Scientist: The target is methylmalonyl-CoA epimerase from Alphaproteobacteria: MGIDVKEIIKTDKIDHIGIVVPNIEKALEHYKNVFNKIGSKPIISETQNVKISFIKFSNITLELIEPISEKSPISNFLKKNPLGGMHHIGLEVDDLNNTYSDAKNNDLEPLSKPVKGYHGRDLFFLHPKKMMNTLFEILSKN

The starting nanobody, numbered sequentially along its chain, is: QVQLQESGGGLVQAGGSLRLSCAASGSISSFIGAGWYRQAPGKQREFVAISVAGHILYAGSVKGRFTISRDNAKNTVYLQMNSLEPEDTAVYYCNVIDRSGSYWGQGTQVTVSA

Modelled complex:
């Protein structure tokens, strides 16, 4: 007896991998030396309490994130991981609102409704308990 | 197990401000983020604000007026609500997201009079 199972979330693209770092300038210099890749000029978001930079590869982007205060959402990650580490995976989808509805209806526990992030793309996160202890950010094309 | 205690709700005139607090106690094993939701009478619970993964995100109806913040040392999440409108009247719920689960407070009533 079989039940046809369709994908709950249709995605063909990892958009980015979020990496938390204790010092973004040192991380950028290190990755330049290791990979010969130059990251974007760090952007300071006072409202998000983070410093962010991007290192682009041909297929995905590394998003480097440094918390700039204890008010940052990711500062607890550094307390448990003082050297930094991989934090989340961003997945691109074609229809974010339908994806949200499908995720919610299939008990994947979206952490919010789709909302516009600081880069102008709509997004939501899935609770890592539903995703093998992995934090996924689901975001629109733009 | 995480237990949440909200406070700071009450009655306020339109244009006023309130600061909600959400104190977390118990076993917070691996904090992911925190958020605020609200439910007005006869409506579904709606998203207000969330802080997760380097993002601080707001519902469009509160952006620019509300600010979510945290005090890690006190395990407390805040919602600063400015320029309150009667449409903000609701029970406000704190949500703490930990790798062990998603935890909710009991709610605190906010009433904004015209």
């Amino acid at each position: 007896m079989g039940i046809d199972v369709k994908e709950i979330i249709k995605t063909d693209k990892i958009d980015h991998i979020g990496i938390v770092v204790p010092n973004i300038e040192k991380a950028l210099e290190h990755y330049k030396n290791v990979f010969n890749k130059i990251g974007s000029k760090p952007i300071i978001s006072e409202t998000q309490n983070v410093k962010i930079s991007f290192i682009k590869f041909s297929n995905i982007t590394l998003e480097l994130i440094e918390p700039i205060s204890e008010k940052s959402p990711i500062s607890n990650f550094l307390k448990k991981n003082p050297l930094g580490g991989m934090h989340h995976i961003g997945l691109e989808v074609d229809d974010l609102n339908n994806t949200y509805s499908d995720a919610k209806n299939n008990d994947l526990e979206p952490l919010s409704k789709p909302v516009k992030g600081y880069h102008g793309r709509d997004l939501f996160f899935l609770h890592p308990k539903k995703m093998m202890n992995t934090l996924f950010e689901i975001l629109s094309k733009n | 197990q995480v237990q949440l205690q909200e406070s700071g709700g009450g009655l306020v005139q339109a244009g006023g401000s309130l600061r909600l607090s959400c104190a977390a106690s118990g076993s917070i094993s691996s904090f992911i983020g925190a958020g605020w939701y609200r439910q007005a009478p006869g409506k579904q619970r709606e998203f207000v604000a969330i802080s997760v993964a380097g993002h601080i995100l707001y519902a469009g109806s509160v952006k620019g007026r509300f600010t979510i913040s945290r005090d890690n040392a006190k395990n407390t999440v805040y919602l600063q609500m400015n320029s309150l409108e009667p449409e903000d009247t609701a029970v406000y719920y704190c949500n703490v997201i930990d790798r062990s689960g998603s935890y909710w407070g009991q709610g605190t009533q906010v009433t904004v009079s015209a």

Colleague: Every structure and binding effect we discuss is computed, not measured.

Scientist: What does I32F/I50E do? The binder's Ile32, in CDR1, rests against target Pro128 and Leu135, and its Ile50, in CDR2, against target Leu111 and Ser112.

Colleague: That variant ranks far lower than the start and has no reliable pose. Extra bulk at 32 or a charge beside the target's leucine could be responsible.

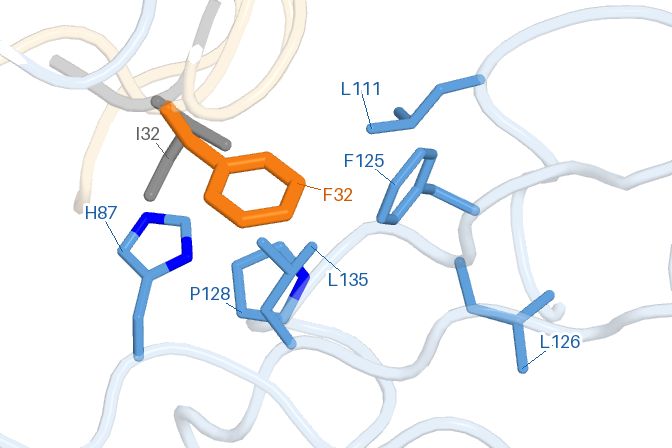
I32F laid onto the earlier design's pose near Phe125, Pro128 and Leu135, with the old side chain gray, the new one orange and target residues blue. Dashes in these pictures mark polar contacts in a single prediction; only those that persist from model to model count as bonds in the text.

Scientist: And A53S/H55G/L57T/I97V? In CDR2, Ala53 touches target Phe125, His55 touches Tyr118 and Phe125, and Leu57 touches Val115 and Leu123. CDR3's Ile97 meets target Leu111 and His127.

Colleague: It is expected to be a much weaker binder, and its placement is uncertain. Together these substitutions remove side-chain bulk and add polarity, which may leave the target's hydrophobic surface poorly covered.

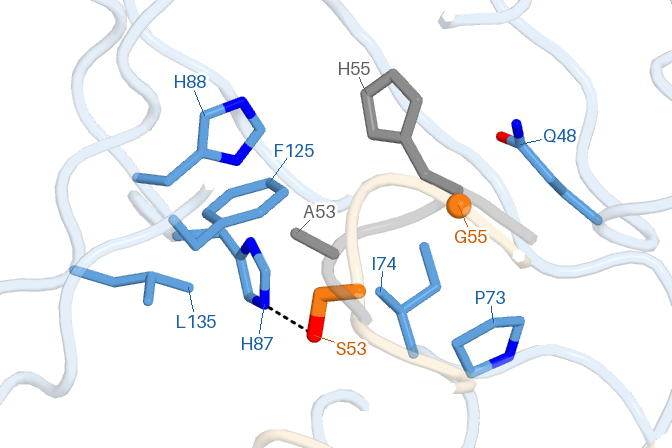
A53S and H55G near target Gln48, Pro73 and Phe125.

Scientist: What about S29Y/S51I/V52T/D98H? The binder's Ser29 and Asp98 hydrogen-bond through their backbones to target Lys80 and His127, respectively. Ser51 grazes target Pro73, and Val52 lies against Phe125.

Colleague: The combination is predicted to be strongly deleterious, so we keep the starting design. With no trustworthy pose, the cause is unclear, though threonine might put an unwelcome hydroxyl beside the target's phenyl ring.

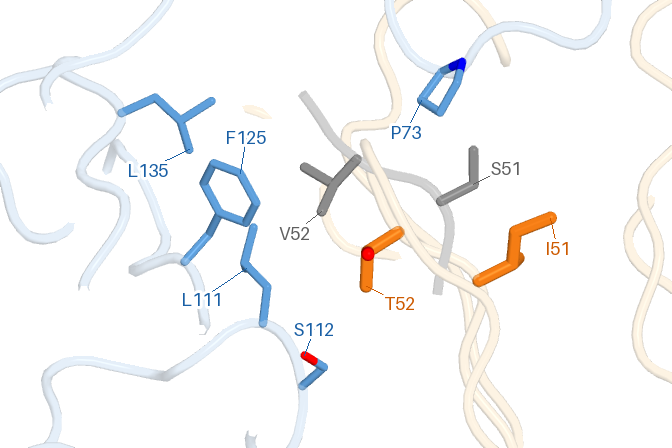
V52T and S51I near target Pro73, Leu111 and Phe125.

Scientist: How does H55Q/I56M fare? His55 sits against target Tyr118 and Phe125, while Ile56 contacts target Gln48 and hydrogen-bonds to it through its backbone.

Colleague: It ranks higher and becomes the best design so far. Gln55 stays against target Tyr118 and hydrogen-bonds to that residue's backbone and to Glu137. Met56 preserves the Gln48 contacts. The flexible amide's new bonds plausibly explain the gain, but neither substitution is tried alone.

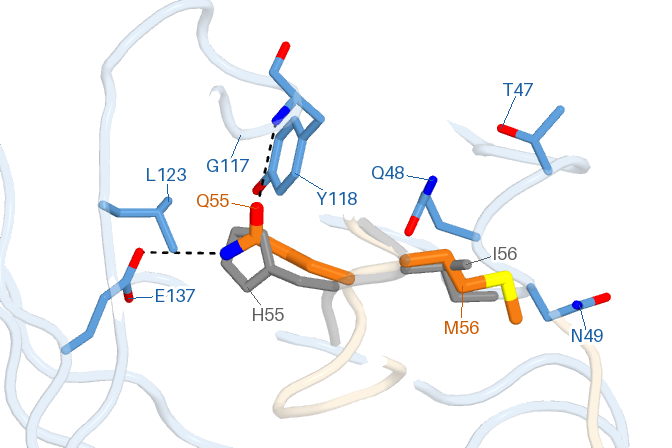
H55Q and I56M near target Gln48, Tyr118 and Glu137.

Scientist: Building on that, what about L57W? The binder's Leu57 leans on target Val115.

Colleague: This substitution alone is expected to hurt badly, and no dependable pose emerges. Tryptophan is hydrophobic too, so the likely problem is fitting its large, rigid rings into the leucine's space.

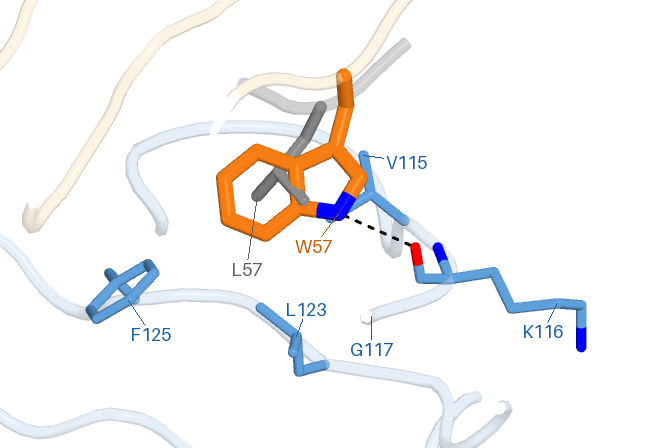
L57W near target Val115, Leu123 and Phe125.

Scientist: And S29D/L57F/I97T/R99S? Ser29 bonds to target Lys80, Leu57 meets Val115, and Ile97 meets Leu111 and His127. Arg99, in CDR3, hydrogen-bonds to the side chain and backbone of target Asn133.

Colleague: The variant ranks far lower, without a settled binding position. Another ring at 57 is a suspect, but so are the more polar residue at 97 and the shortened one at 99.

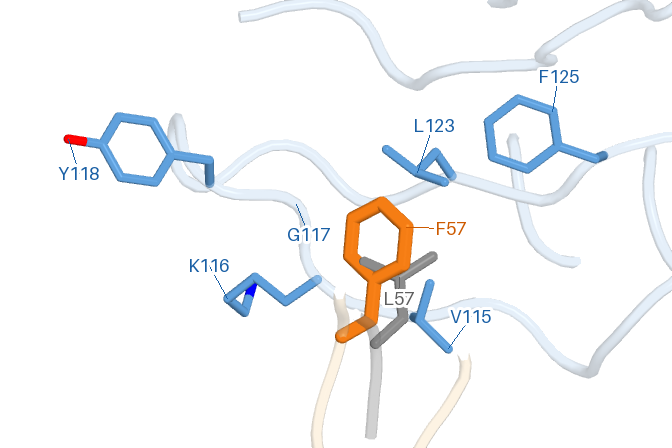
L57F near target Val115, Tyr118 and Phe125.

Scientist: What happens with S29G/L57Y/R99D/G101T? Ser29, Leu57 and Arg99 still engage target Lys80, Val115 and Asn133, respectively. CDR3's Gly101 only brushes target His127 and Lys129.

Colleague: A much weaker binder is expected, again with an uncertain pose. Every aromatic tried at 57 accompanies a large drop, although here the charge reversal at 99 or the other substitutions could contribute.

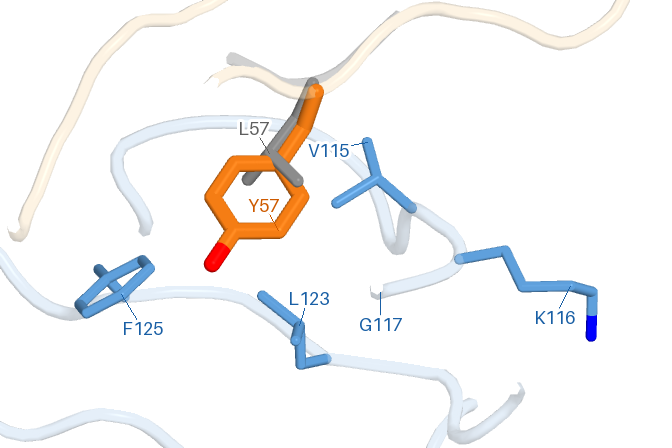
L57Y near target Val115, Leu123 and Phe125.

Scientist: Take G54E. The binder's Gly54, in CDR2, makes only glancing contact with target Gln48, Val50, Pro73 and Ile74.

Colleague: It is predicted to be strongly beneficial and gives the best design so far. Glu54 reaches target Ile52 and Ile65, and the binder's Gln55 gains contact with target Phe125. Filling space that glycine leaves empty probably helps. The carboxylate lies near target Glu63 and Glu137, where repulsion would be expected, so the contacts don't explain why the charge is tolerated.

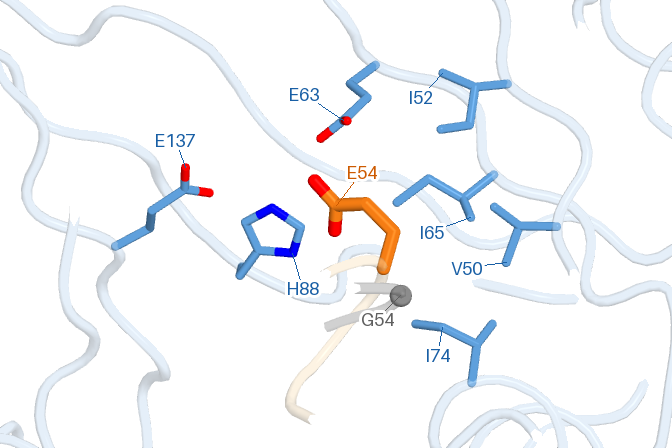
G54E near target Ile52, Glu63, Ile65 and Glu137.

Scientist: With Glu54 in place, what does Y58F/R99Y do? CDR2's Tyr58 skims target Val115, and Arg99 has its hydrogen bonds to target Asn133.

Colleague: The pair is predicted to be neutral and is not kept. Phe58 remains peripheral. Tyr99 gives up those bonds but lies against target Pro128 and Asn133, so ring packing may compensate.

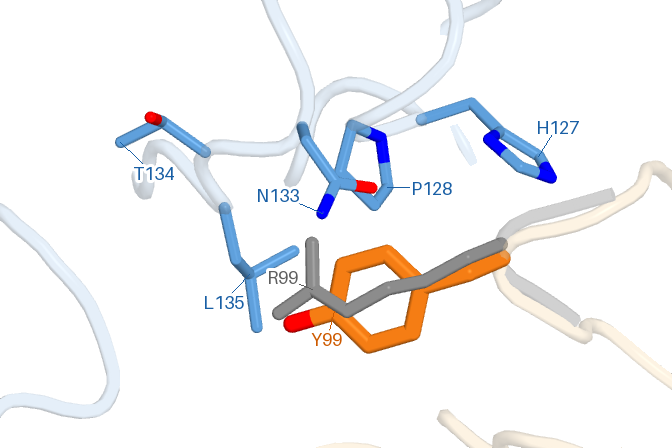
R99Y near target Pro128 and Asn133.

Scientist: And V52I by itself? The binder's Val52 rests on target Phe125.

Colleague: It ranks about level, so valine stays. Isoleucine touches the same ring, and the backbone of the binder's Gly101 bonds to target His127. The extra carbon seems to fit without adding much.

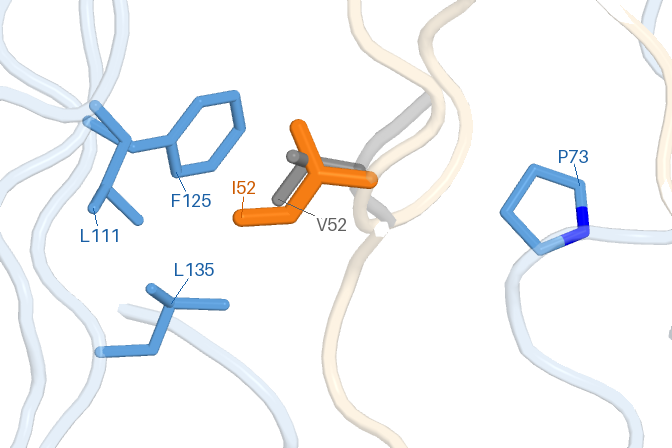
V52I near target Leu111, Phe125 and Leu135.

Scientist: What of E54P/R99N? The binder's Glu54 contacts target Ile52 and Ile65, close to Glu63 and Glu137, while Arg99 holds target Asn133.

Colleague: This is expected to hurt. Pro54 touches target Ile65 and Tyr118 but loses Ile52, and Asn99 bonds to target Asn133 but not to its backbone. Shorter reach at either position, or proline's rigidity, may outweigh any relief from repulsion.

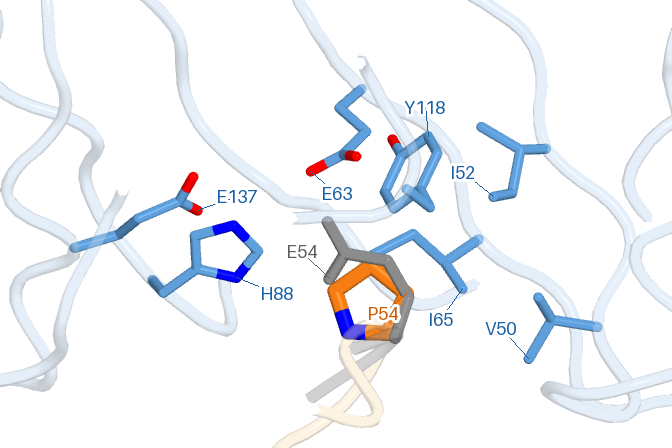
E54P near target Ile52, Glu63, Ile65 and Tyr118.

Scientist: How about Q55M/I97W? Gln55 bonds to the backbone of target Tyr118 and nestles against Tyr118, Leu123 and Phe125. Ile97 lies on target Leu111 and His127.

Colleague: It ranks far below the best design so far. Met55 keeps the packing but loses the hydrogen bond, Trp97 extends to target Pro128, and several CDR1 contacts disappear. The missing bond or the bulk at 97 could be the cause.

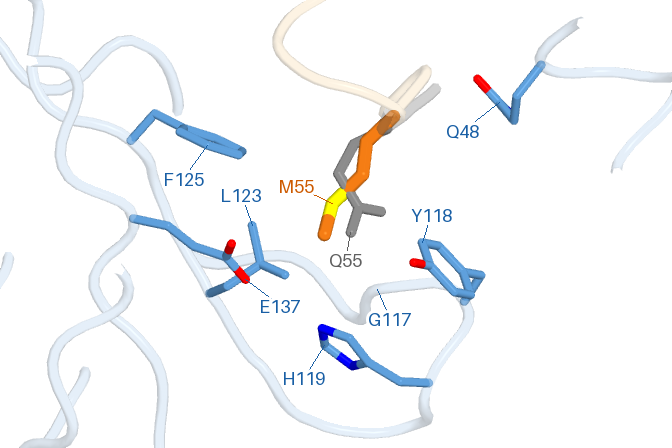
Q55M near target Tyr118, Leu123 and Phe125.

Scientist: And V52I/Y58F/I97V/G101S? The binder's Val52 touches target Phe125, and Ile97 touches Leu111 and His127. Tyr58 is just within reach of target Val115, as Gly101 is of His127 and Lys129.

Colleague: This is expected to be a stronger binder, and it becomes the best design so far. The first three positions keep their partners. The binder's Ser101 backbone and Ser102 now hydrogen-bond to target His127, and Arg99 forms a backbone-to-backbone bond with target Lys129. Since V52I and Y58F appear in neutral variants, a better-seated CDR3 is a reasonable guess, but no single substitution can be credited.

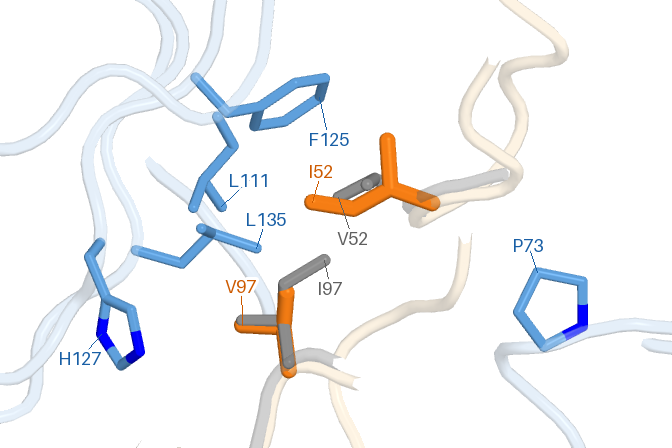
V52I and I97V near target Leu111, Phe125 and His127.

Scientist: From there, what does I52M/F58V/A59V/S101R do? The binder's Ile52 sits on target Phe125, Phe58 and Ala59 lightly touch target Val115, and Ser101 has its backbone bond to target His127.

Colleague: The prediction is strongly deleterious. Those contacts survive, and Met52 adds target Leu135, while CDR1 loses contacts with target Asn76, Lys80 and Leu135. The substitutions may disturb the loops' shape, but the contacts offer no clear explanation.

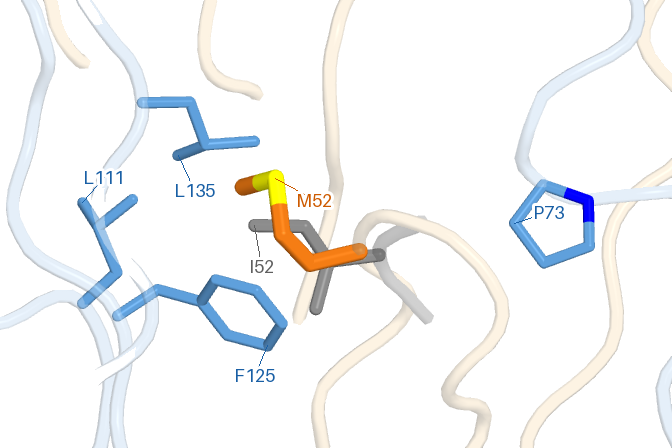
I52M near target Phe125 and Leu135.

Scientist: What about S29A/S51L/V97P/D98N? Ser29 and Asp98 make backbone bonds to target Lys80 and His127. Ser51 hardly reaches target Pro73, and Val97 meets Leu111 and His127.

Colleague: That ranks lower. Ala29 loses its bond, Leu51 stays marginal, and Asn98 keeps its bond. Pro97 retains target Leu111 but lets go of His127, so a proline constraining CDR3 may be part of the cost.

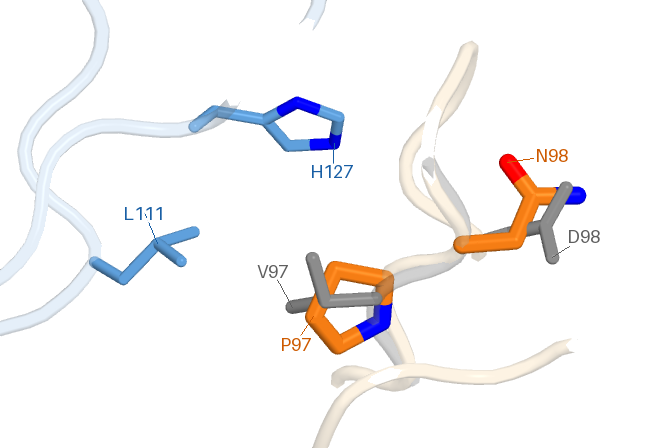
V97P and D98N near target Leu111 and His127.

Scientist: And A34M? The binder's Ala34, in CDR1, has no lasting contact with the target.

Colleague: It is predicted to be neutral and is set aside. Met34 makes no lasting contact either. The binder's Ser29, Phe31 and Ile32 lose their contacts with target Lys80, Asn76 and Leu135, while its Ser30 and Asn72 pick up Lys80 and Asn76. That edge seems adaptable, so those losses alone probably don't explain the earlier drops.

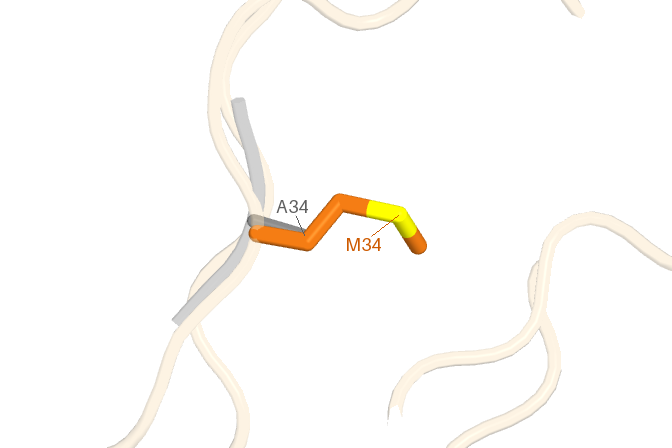
A34M, with no target residue close enough to be drawn.

Scientist: How does S29T/I32T/S100E/S102K do? Ser29 bonds to target Lys80, and Ile32 touches Pro128 and Leu135. In CDR3, Ser100 grazes target His127 and Lys129, and Ser102 hydrogen-bonds to Glu109 and His127.

Colleague: It is expected to hurt greatly. Thr29 loses its bond, Thr32 keeps its neighbors, and Glu100 stays peripheral. Lys102 forms a salt bridge with target Glu109 but drops the His127 bond. An exposed salt bridge may be too little to offset that loss and a more polar residue at 32.

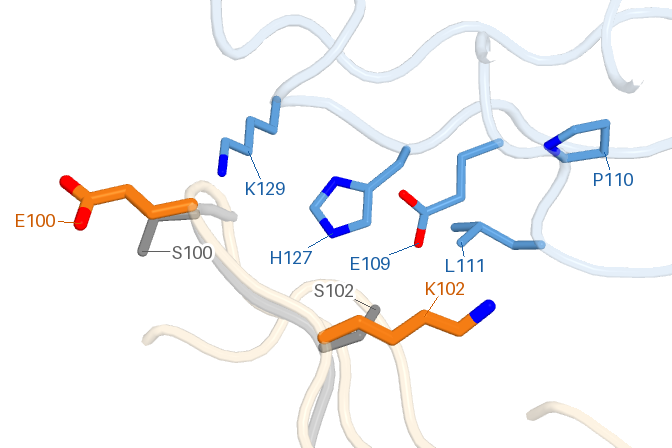
S102K and S100E near target Glu109, His127 and Lys129.

Scientist: And A34M/R99Y? Ala34 has no stable target partner, and Arg99 bonds to target Asn133 and the backbone of Lys129.

Colleague: The ranking is essentially unchanged, so neither is kept. Met34 still finds no partner. Tyr99 preserves the Lys129 backbone bond and again trades the Asn133 bonds for packing against target Pro128 and Asn133, apparently an even exchange.

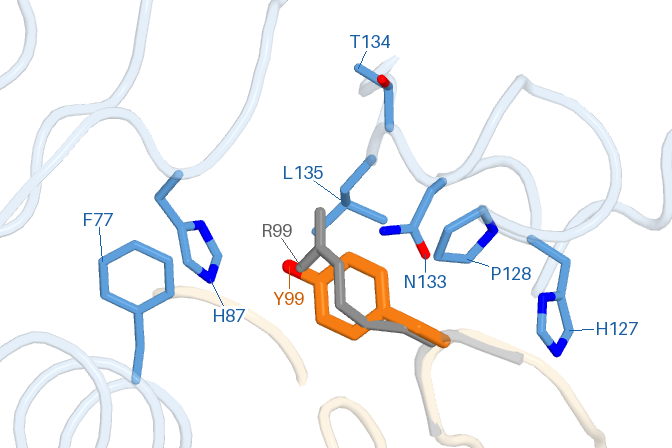
R99Y near target His127, Pro128 and Asn133.

Scientist: Which design comes out best overall?

Colleague: The one carrying V52I/G54E/H55Q/I56M/Y58F/I97V/G101S. It ranks far higher than the start and has a confidently predicted interface: QVQLQESGGGLVQAGGSLRLSCAASGSISSFIGAGWYRQAPGKQREFVAISIAEQMLFAGSVKGRFTISRDNAKNTVYLQMNSLEPEDTAVYYCNVVDRSSSYWGQGTQVTVSA

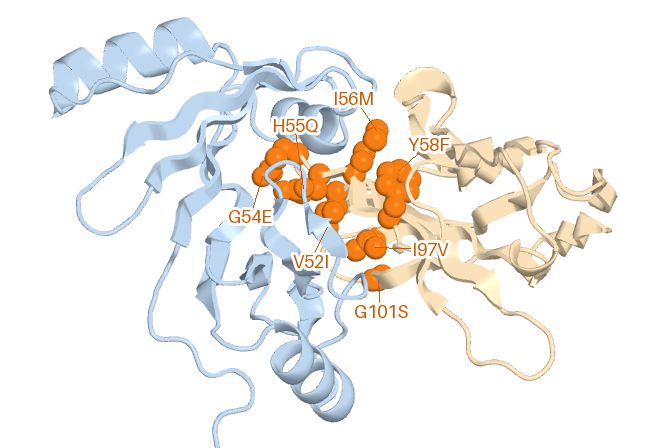
The whole final complex, with the target pale blue, the binder pale orange and side chains that differ from the start as orange spheres.

Scientist: So what does this target want from a binder?

Colleague: The predictions favor a CDR2 that covers target Phe125 with modest aliphatic side chains: valine or isoleucine at binder position 52, alanine at 53 and leucine at 57. The clearest gain comes from glutamate replacing glycine at 54, reaching target Ile52 and Ile65 despite nearby acids. At 55 they favor glutamine, which both packs against target Tyr118 and bonds to its backbone, alongside Met56 against target Gln48.

In CDR3, they favor valine or isoleucine at 97 against target Leu111 and His127, backbone bonds from 98 and 101 to His127, and serine at 102 linking target Glu109 and His127. Position 99 accepts arginine or tyrosine beside target Asn133. CDR1's contacts appear more negotiable.

The firmest thing to avoid is tryptophan at 57. Other aromatics there, proline at 54 or 97, tryptophan at 97 and polar replacements for the binder's hydrophobic contact residues also look unfavorable, though that evidence comes only from combined substitutions.